Researcher: The target is a DUF2493 domain-containing protein from Methanomicrobiales: MKKLIVTGLRTCERKDLVYAEINKYISEIGGVDEIVSGGSGGVDMFTKEYALEHGITFREFAPDFQSYINAATFIRDSEMAEYATHLLVLSNGISKESKNLIAEAKANNLQVKSVGGFEGRSEADYYHTGAVPTPY

The starting binder is a nanobody: ELQLVESGGGLVQAGGSLTVSCAASGDTSGILVMGWSRQAPGKERELVAEIDKYDDTDYADTVKGRFTISRDNAKNTLYLQMNSLKPEDTAMYYCAASRLVGGIPSEHWGQGTQVTVSG

This is the structural model for those sequences.
């Protein structure tokens, strides 16, 4: 039973590169039974699209900002790491977005692969909005 | 049970500085995030600053460059240094912590400390 979390830059605009890395990693690990996403934009959004287009079972762990405000992403990461078996990180090598999920994954003995070189729109807006849980 | 007690509030003139403190006691295990929120009369509570278990910090735009959150783990104490205070900073300041223990999350709040900026 292989359950693959795919995470990365929420500002990623390159769907083609996300698909290519998912294809590559799925081949490397011999297939997957389920794809798991954290419910953010960018990589997470393209991951959801990938799973739906390829008929792969998909599960989303969205943060509960209403209940837990700024701890919501930490709680979501803990839930995902306890659920899944593999983690693929698609980042620019600088972003802190996946830091906690990587630590949780290692603590839960997930197999982790990180791929750098991913680019996104301005990271400045991301770092400035951390105090507002949901602009609904 | 985790308990949070704020102190250090008071009256200060515009342009002045003040530090508020939050002493944590009891069961301090499993803390993910600690922070400061504030509520002025007739307004909704807003997040001011937070620090996570990795010591990464984040600030509301209205306080960036003026306020600094920090933590002394040896004393289990959270601080908010407030510089260049404005009348708009007048509020009850609350310390909060989010915990995750055995897969069970919980939120903890202090009783608050009043900061009043005159002038």
């Amino acid at each position: 039973m292989k359950k693959l979390i795919v995470t990365g830059l929420r500002t990623c605009e390159r769907k083609d590169l996300v698909y290519a890395e998912i294809n590559k990693y799925i081949s490397e690990i011999g297939g997957v039974d389920e794809i798991v996403s954290g419910g953010s934009g960018g990589v997470d959004m393209f991951t959801k699209e990938y799973a739906l287009e390829h008929g792969i079972t998909f599960r989303e762990f969205a943060p509960d900002f209403q209940s837990y405000i700024n701890a919501a992403t930490f709680i979501r990461d803990s839930e995902m790491a306890e659920y899944a078996t593999h983690l693929l990180v698609l980042s620019n090598g600088i972003s802190k977005e996946s830091k906690n999920l990587i630590a949780e994954a290692k603590a839960n003995n997930l197999q982790v692969k990180s791929v750098g070189g991913f680019e996104g729109r301005s990271e400045a807006d991301y770092y400035h909005t951390g105090a507002v849980p949901t602009p609904y | 049970e985790l308990q949070l007690v704020e102190s250090g509030g008071g009256l200060v003139q515009a342009g002045g500085s003040l530090t508020v403190s939050c002493a944590a006691s009891g069961d301090t295990s499993g803390i993910l995030v600690m922070g400061w929120s504030r509520q002025a009369p007739g307004k909704e509570r807003e997040l001011v600053a937070e620090i996570d278990k990795y010591d990464d910090t984040d600030y509301a735009d209205t306080v960036k460059g003026r306020f600094t959150i920090s933590r002394d783990n040896a004393k289990n104490t959270l601080y908010l240094q407030m510089n260049s205070l404005k009348p708009e900073d007048t509020a009850m300041y609350y310390c909060a912590a989010s915990r995750l223990v055995g897969g069970i999350p919980s939120e903890h709040w202090g009783q608050g400390t009043q900061v009043t900026v005159s002038g």

Where do they meet?

Modeller: Binder L32, V33, L100 and P105 cover a largely hydrophobic patch formed by target Y68, A71, F74 and I75. CDR2 also touches F74 and reaches polar target residues, including K99, N100 and E104. Numbering is sequential along each chain, not an antibody scheme. All structures and outcomes here are computed, not measured.

Researcher: Is K53Y with D56K, in CDR2, bad news for binding?

Modeller: Yes, very bad news in the prediction. Binder K53 and D56 form salt bridges with target E104 and K99, respectively, and the candidate has no reliable pose. Removing one charge and reversing the other probably spoils that pairing, though either could be responsible.

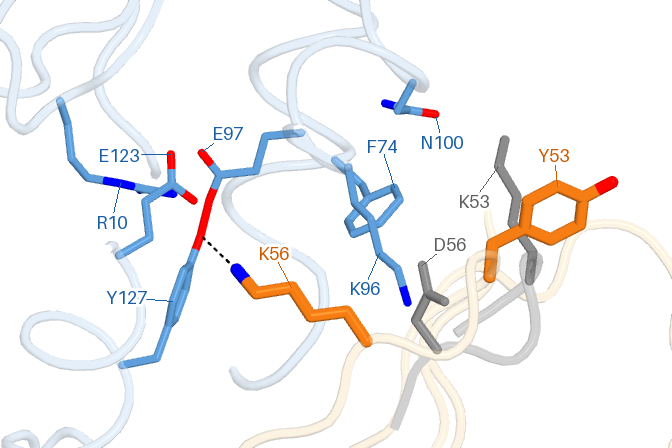
K53Y and D56K near target F74, K96 and N100, with old side chains gray, new ones orange and target residues blue. Here and below, any dashes link polar atoms that lie close in one sampled model; the text follows the consensus of the predictions, so the two can differ.

Researcher: How does E50N alter the interaction?

Modeller: The predicted interaction is diminished. Binder E50, in CDR2, rests against target N70, while the asparagine candidate cannot be placed confidently. Glutamate's reach or charge may matter.

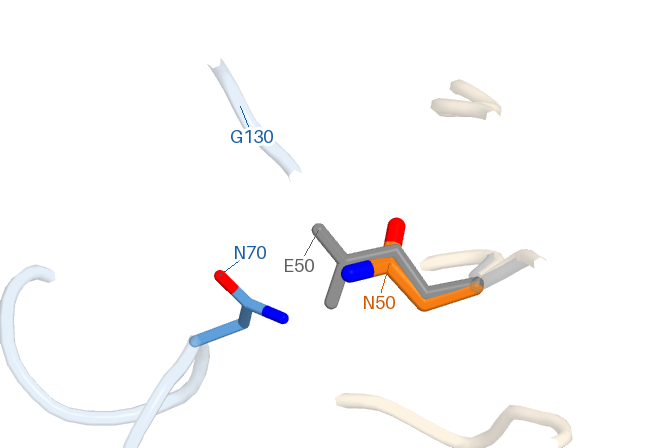
E50N laid onto the parent's pose, near target N70.

Researcher: Is E50L deleterious?

Modeller: Yes, it is predicted to be, again without a dependable pose. Neither an amide nor a hydrocarbon replaces glutamate beside target N70, suggesting a role for the carboxylate.

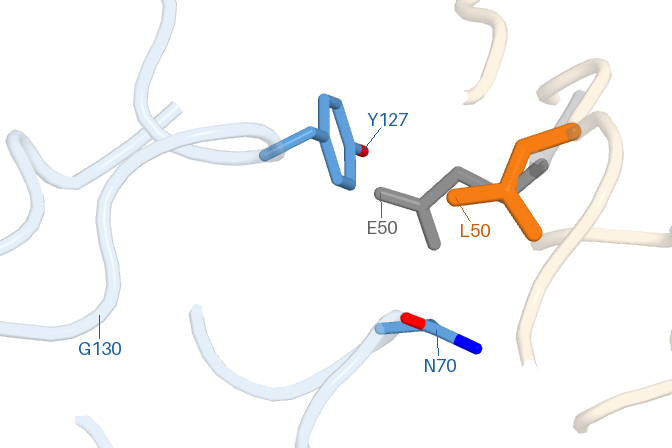
E50L with target N70, Y127 and G130.

Researcher: How would you classify D56N for affinity?

Modeller: Affinity-reducing, as modelled. Asparagine keeps the size of binder D56 but lacks the charge that pairs with target K99. That may explain the loss, although the new pose is uncertain.

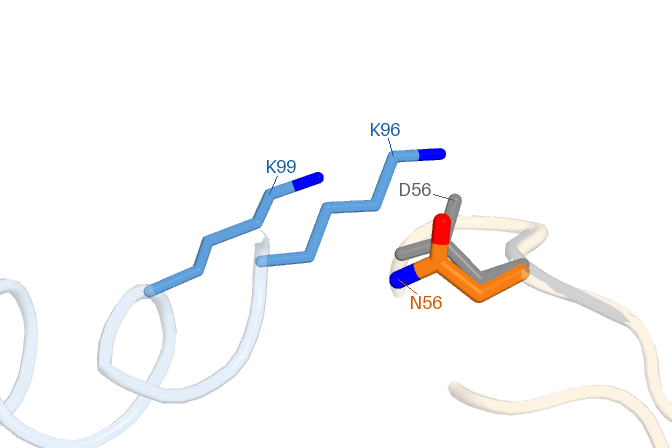
D56N laid onto the parent's pose, near target K96 and K99.

Researcher: Is P105L, in CDR3, a poorer binder than the parent sequence?

Modeller: No, a better one by prediction, and it is carried forward. Proline touches target Y68 and I75, leucine only I75. The pose shifts, however: binder L32 gains target S78, V33 gains I75 and framework L47 gains Y68, while Y54 stops packing against N100. The benefit may come from this broader reseating.

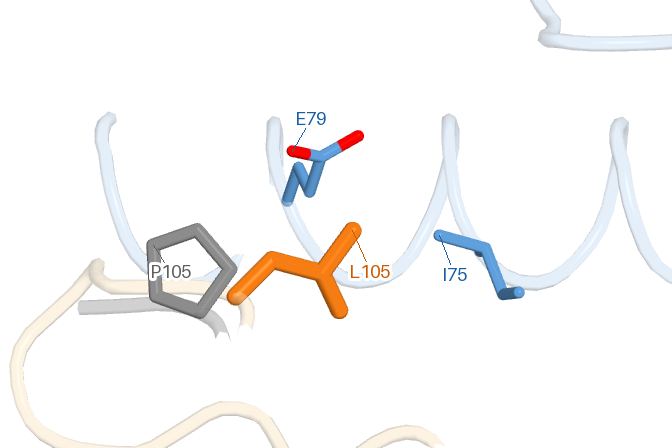
P105L near target I75 and E79, with the old binder laid onto the new pose.

Researcher: Should S98V be considered a downgrade from this new parent sequence?

Modeller: Yes, a steep predicted downgrade, with no trustworthy pose. Binder S98, in CDR3, lies against target Y68 and hydrogen-bonds to it. Valine has no hydroxyl and adds branching, so it may both lose the bond and crowd the ring.

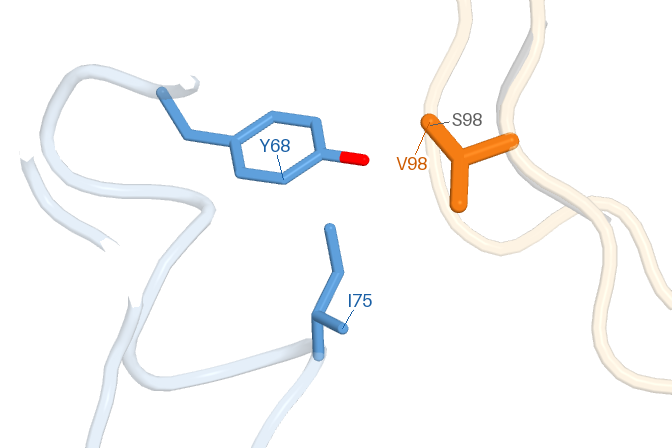
S98V laid onto the parent's pose, near target Y68 and I75.

Researcher: Is G102R bad news?

Modeller: Yes, predicted binding is far worse. Binder G102, in CDR3, only grazes target E82. Arginine might seem a natural partner for that acid, but no convincing pose emerges, and such a faint contact does not explain the loss.

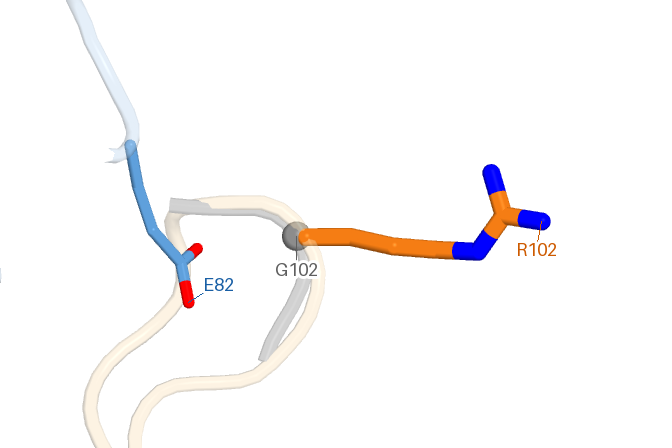
G102R laid onto the parent's pose, beside target E82.

Researcher: What do T57I and L105P together do to the interaction?

Modeller: They diminish it in the model. Binder position 57 has no stable target contact with either side chain. Proline regains target Y68, but the pose shifts and the packing gained by binder L32, V33 and L47 disappears, despite new contacts with target N70 and A71. This largely reverses P105L, so proline is the likelier cause.

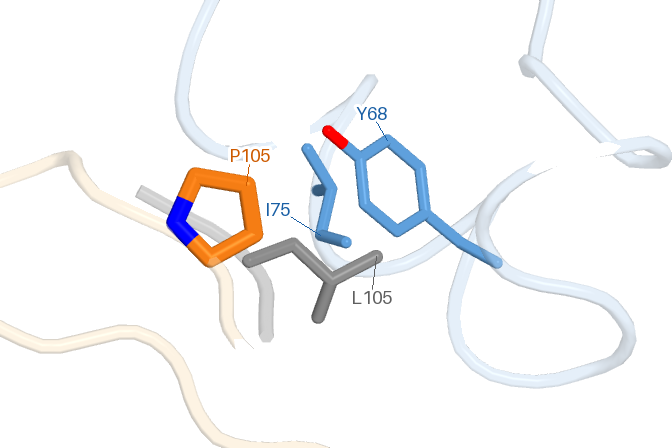
L105P near target Y68 and I75, with the old binder laid onto the new pose.

Researcher: Is L32G with E50I deleterious?

Modeller: Yes, severely so by prediction, leaving the pose unresolved. In the parent sequence, CDR1's L32 covers target F74, I75 and S78, while binder E50 hydrogen-bonds to the target backbone at I69, N70 and A71. Glycine removes the packing side chain and isoleucine cannot make those bonds. Either could account for the result.

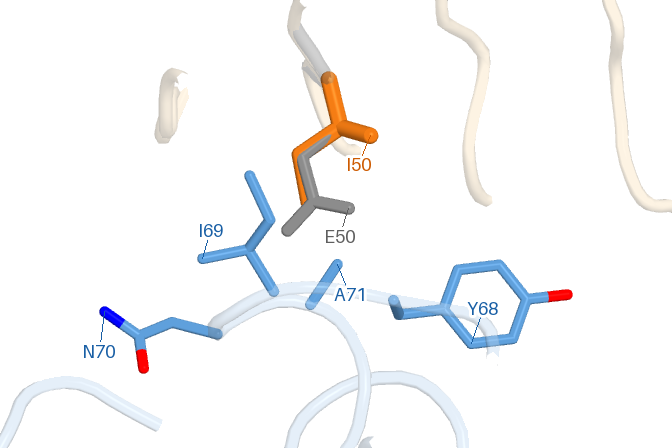
E50I laid onto the parent's pose, near target I69, N70 and A71.

Researcher: How does L100N classify?

Modeller: As strongly affinity-reducing in the prediction. Binder L100, in CDR3, lies along target S78, E79 and E82, and asparagine yields no reliable placement. Although those neighbours are polar, their methylene groups offer packing that a smaller amide probably serves poorly.

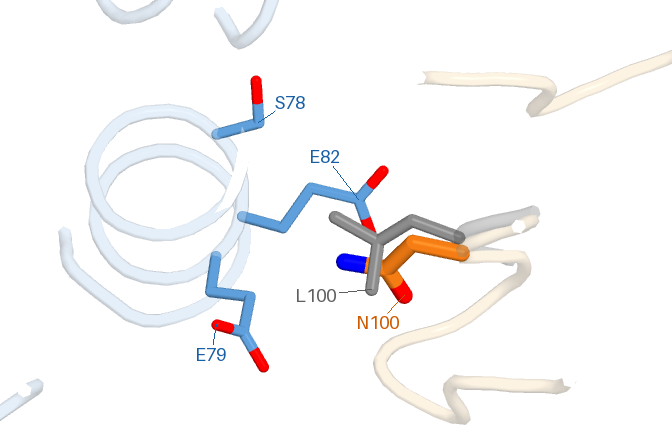
L100N laid onto the parent's pose, near target S78, E79 and E82.

Researcher: Is the candidate with V33T and G102R a poorer binder?

Modeller: Yes, it is expected to be far poorer. Binder V33, in CDR1, sits against target A71, F74 and I75, where a hydroxyl seems ill suited, and the new pose is uncertain. But G102R alone does comparable harm, so threonine's share is unknown.

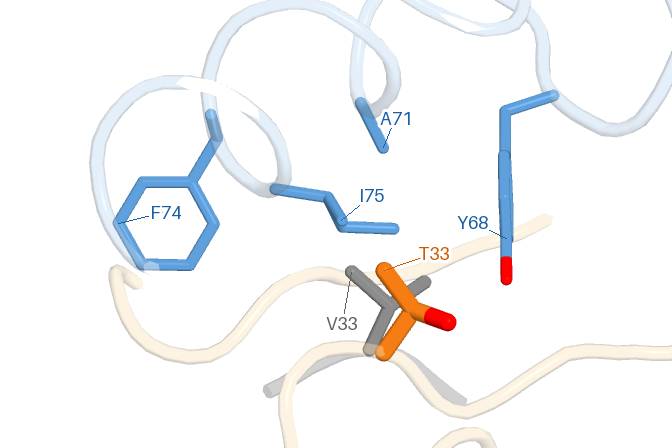
V33T laid onto the parent's pose, near target A71, F74 and I75.

Researcher: Is L32F with G103V a downgrade?

Modeller: Yes, a large computed downgrade, without a credible pose. Phenylalanine may be too bulky where binder L32 meets target F74 and I75. Alternatively, valine may distort CDR3 where the backbone of G103 hydrogen-bonds to target E82.

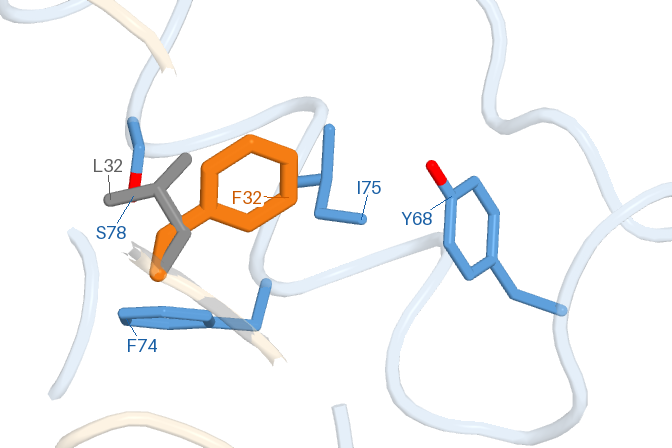
L32F laid onto the parent's pose, near target F74, I75 and S78.

Researcher: Is G102K bad news for binding?

Modeller: Yes, very bad news as modelled. Glycine's glancing contact with target E82 gives way to an unsettled pose, as with arginine. This part of the loop apparently accommodates long, positive side chains poorly.

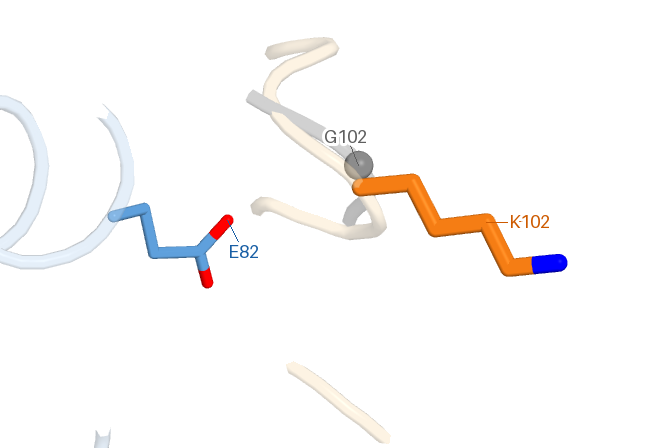
G102K laid onto the parent's pose, beside target E82.

Researcher: How do L32M and D52M alter the interaction?

Modeller: The predicted interaction is greatly enhanced, and both join the parent sequence. Binder M32 keeps target F74 and I75 but gives up S78. In CDR2, M52 keeps aspartate's contact with F74 and adds A71. Binder K53 and Y54 gain packing against target E104 and N100, and D56 gains a salt bridge to K96, while binder E107 loses its hydrogen bond to Y68. Flexible nonpolar chains plausibly suit this patch better than a charge does, but neither substitution can be credited alone.

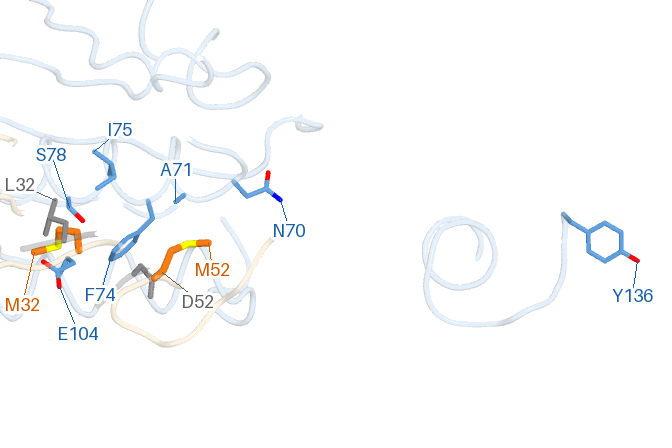
L32M and D52M with target A71, F74, I75 and S78.

Researcher: Is V33I with E107G deleterious?

Modeller: Yes, highly deleterious in the prediction. Isoleucine touches target A71 and I75 just as valine does, and glycine loses only the faint contacts of CDR3's E107 with target S67 and Y68. The contacts do not explain so large a drop.

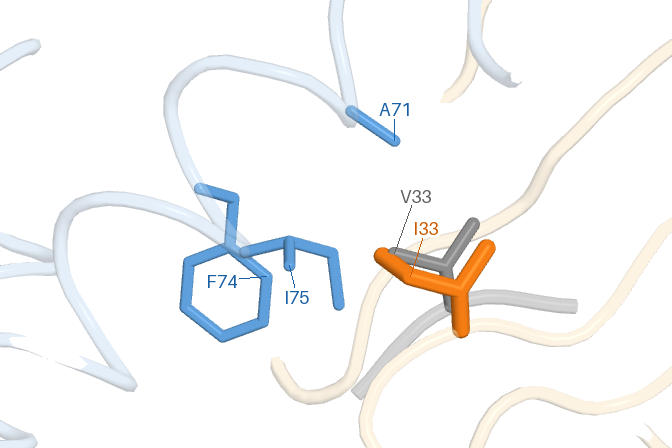
V33I with target A71, F74 and I75.

Researcher: How would you classify D56E with G102N?

Modeller: Neutral for predicted affinity, so the parent sequence stays. Binder E56 still lies against target K96 and hydrogen-bonds to N100, keeping the negative charge but losing the salt bridge. Binder N102 grazes target E82 as glycine does, so glycine appears not to be essential there.

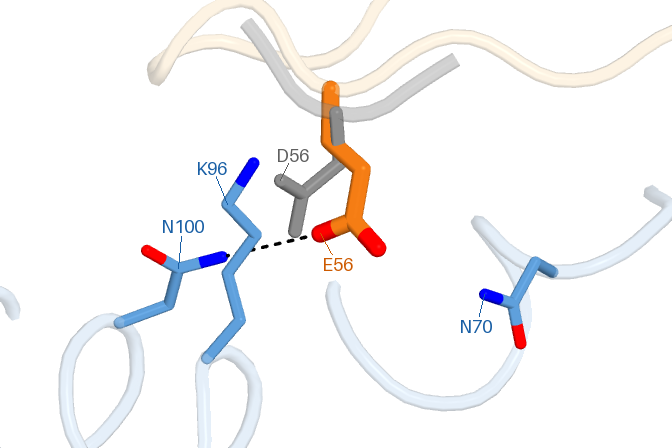
D56E with target N70, K96 and N100.

Researcher: Is L100R a poorer binder than the parent sequence?

Modeller: Yes, poorer by prediction. Arginine retains leucine's packing against target S78 and E79, hydrogen-bonds to S78 and forms a salt bridge with E82. Elsewhere, binder M32 loses target I75, K53 loses its packing against E104, and D56 its salt bridge to K96. Those losses seem to outweigh the local gains.

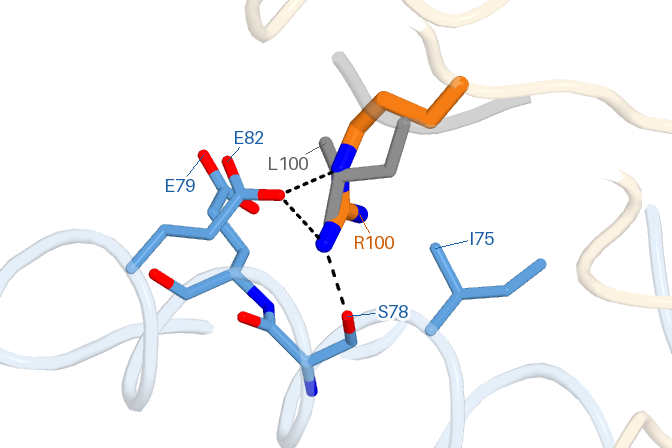
L100R with target S78, E79 and E82.

Researcher: Which design is best overall?

Modeller: The one carrying L32M, D52M and P105L, which has a confidently modelled interface and is predicted to bind far better than the start: ELQLVESGGGLVQAGGSLTVSCAASGDTSGIMVMGWSRQAPGKERELVAEIMKYDDTDYADTVKGRFTISRDNAKNTLYLQMNSLKPEDTAMYYCAASRLVGGILSEHWGQGTQVTVSG

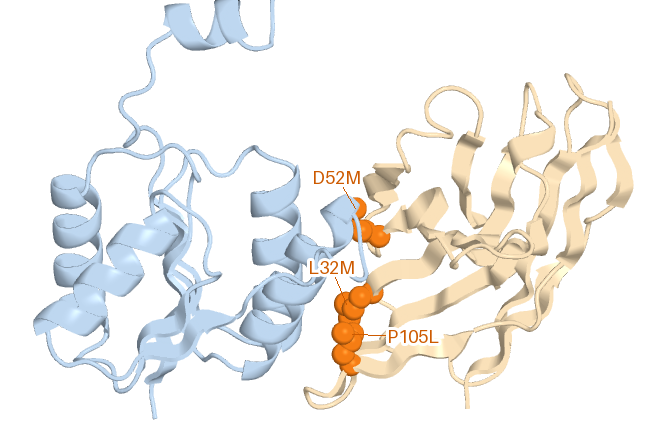
The final complex, with the target pale blue, the binder pale orange and side chains that differ from the start as orange spheres.

Researcher: What does this target want from a binder?

Modeller: The predictions favor a nonpolar core over target A71, F74 and I75, supplied by binder M32, V33, M52 and L105. Leucines flank it, with binder L47 against target Y68 and I69, and L100 along S78, E79 and E82.

Around that core they favor specific polar partners: binder E50 for the target backbone from I69 to A71, D58 for N70, K53 and Y54 for E104, an acid at 56 near K96, S98 for Y68, and the G103 backbone for E82.

They disfavor removing the acids at binder 50 and 56, valine at 98, asparagine or arginine at 100, proline at 105, and lysine or arginine at 102. A nearby acid on the target is not reason enough to add a positive charge.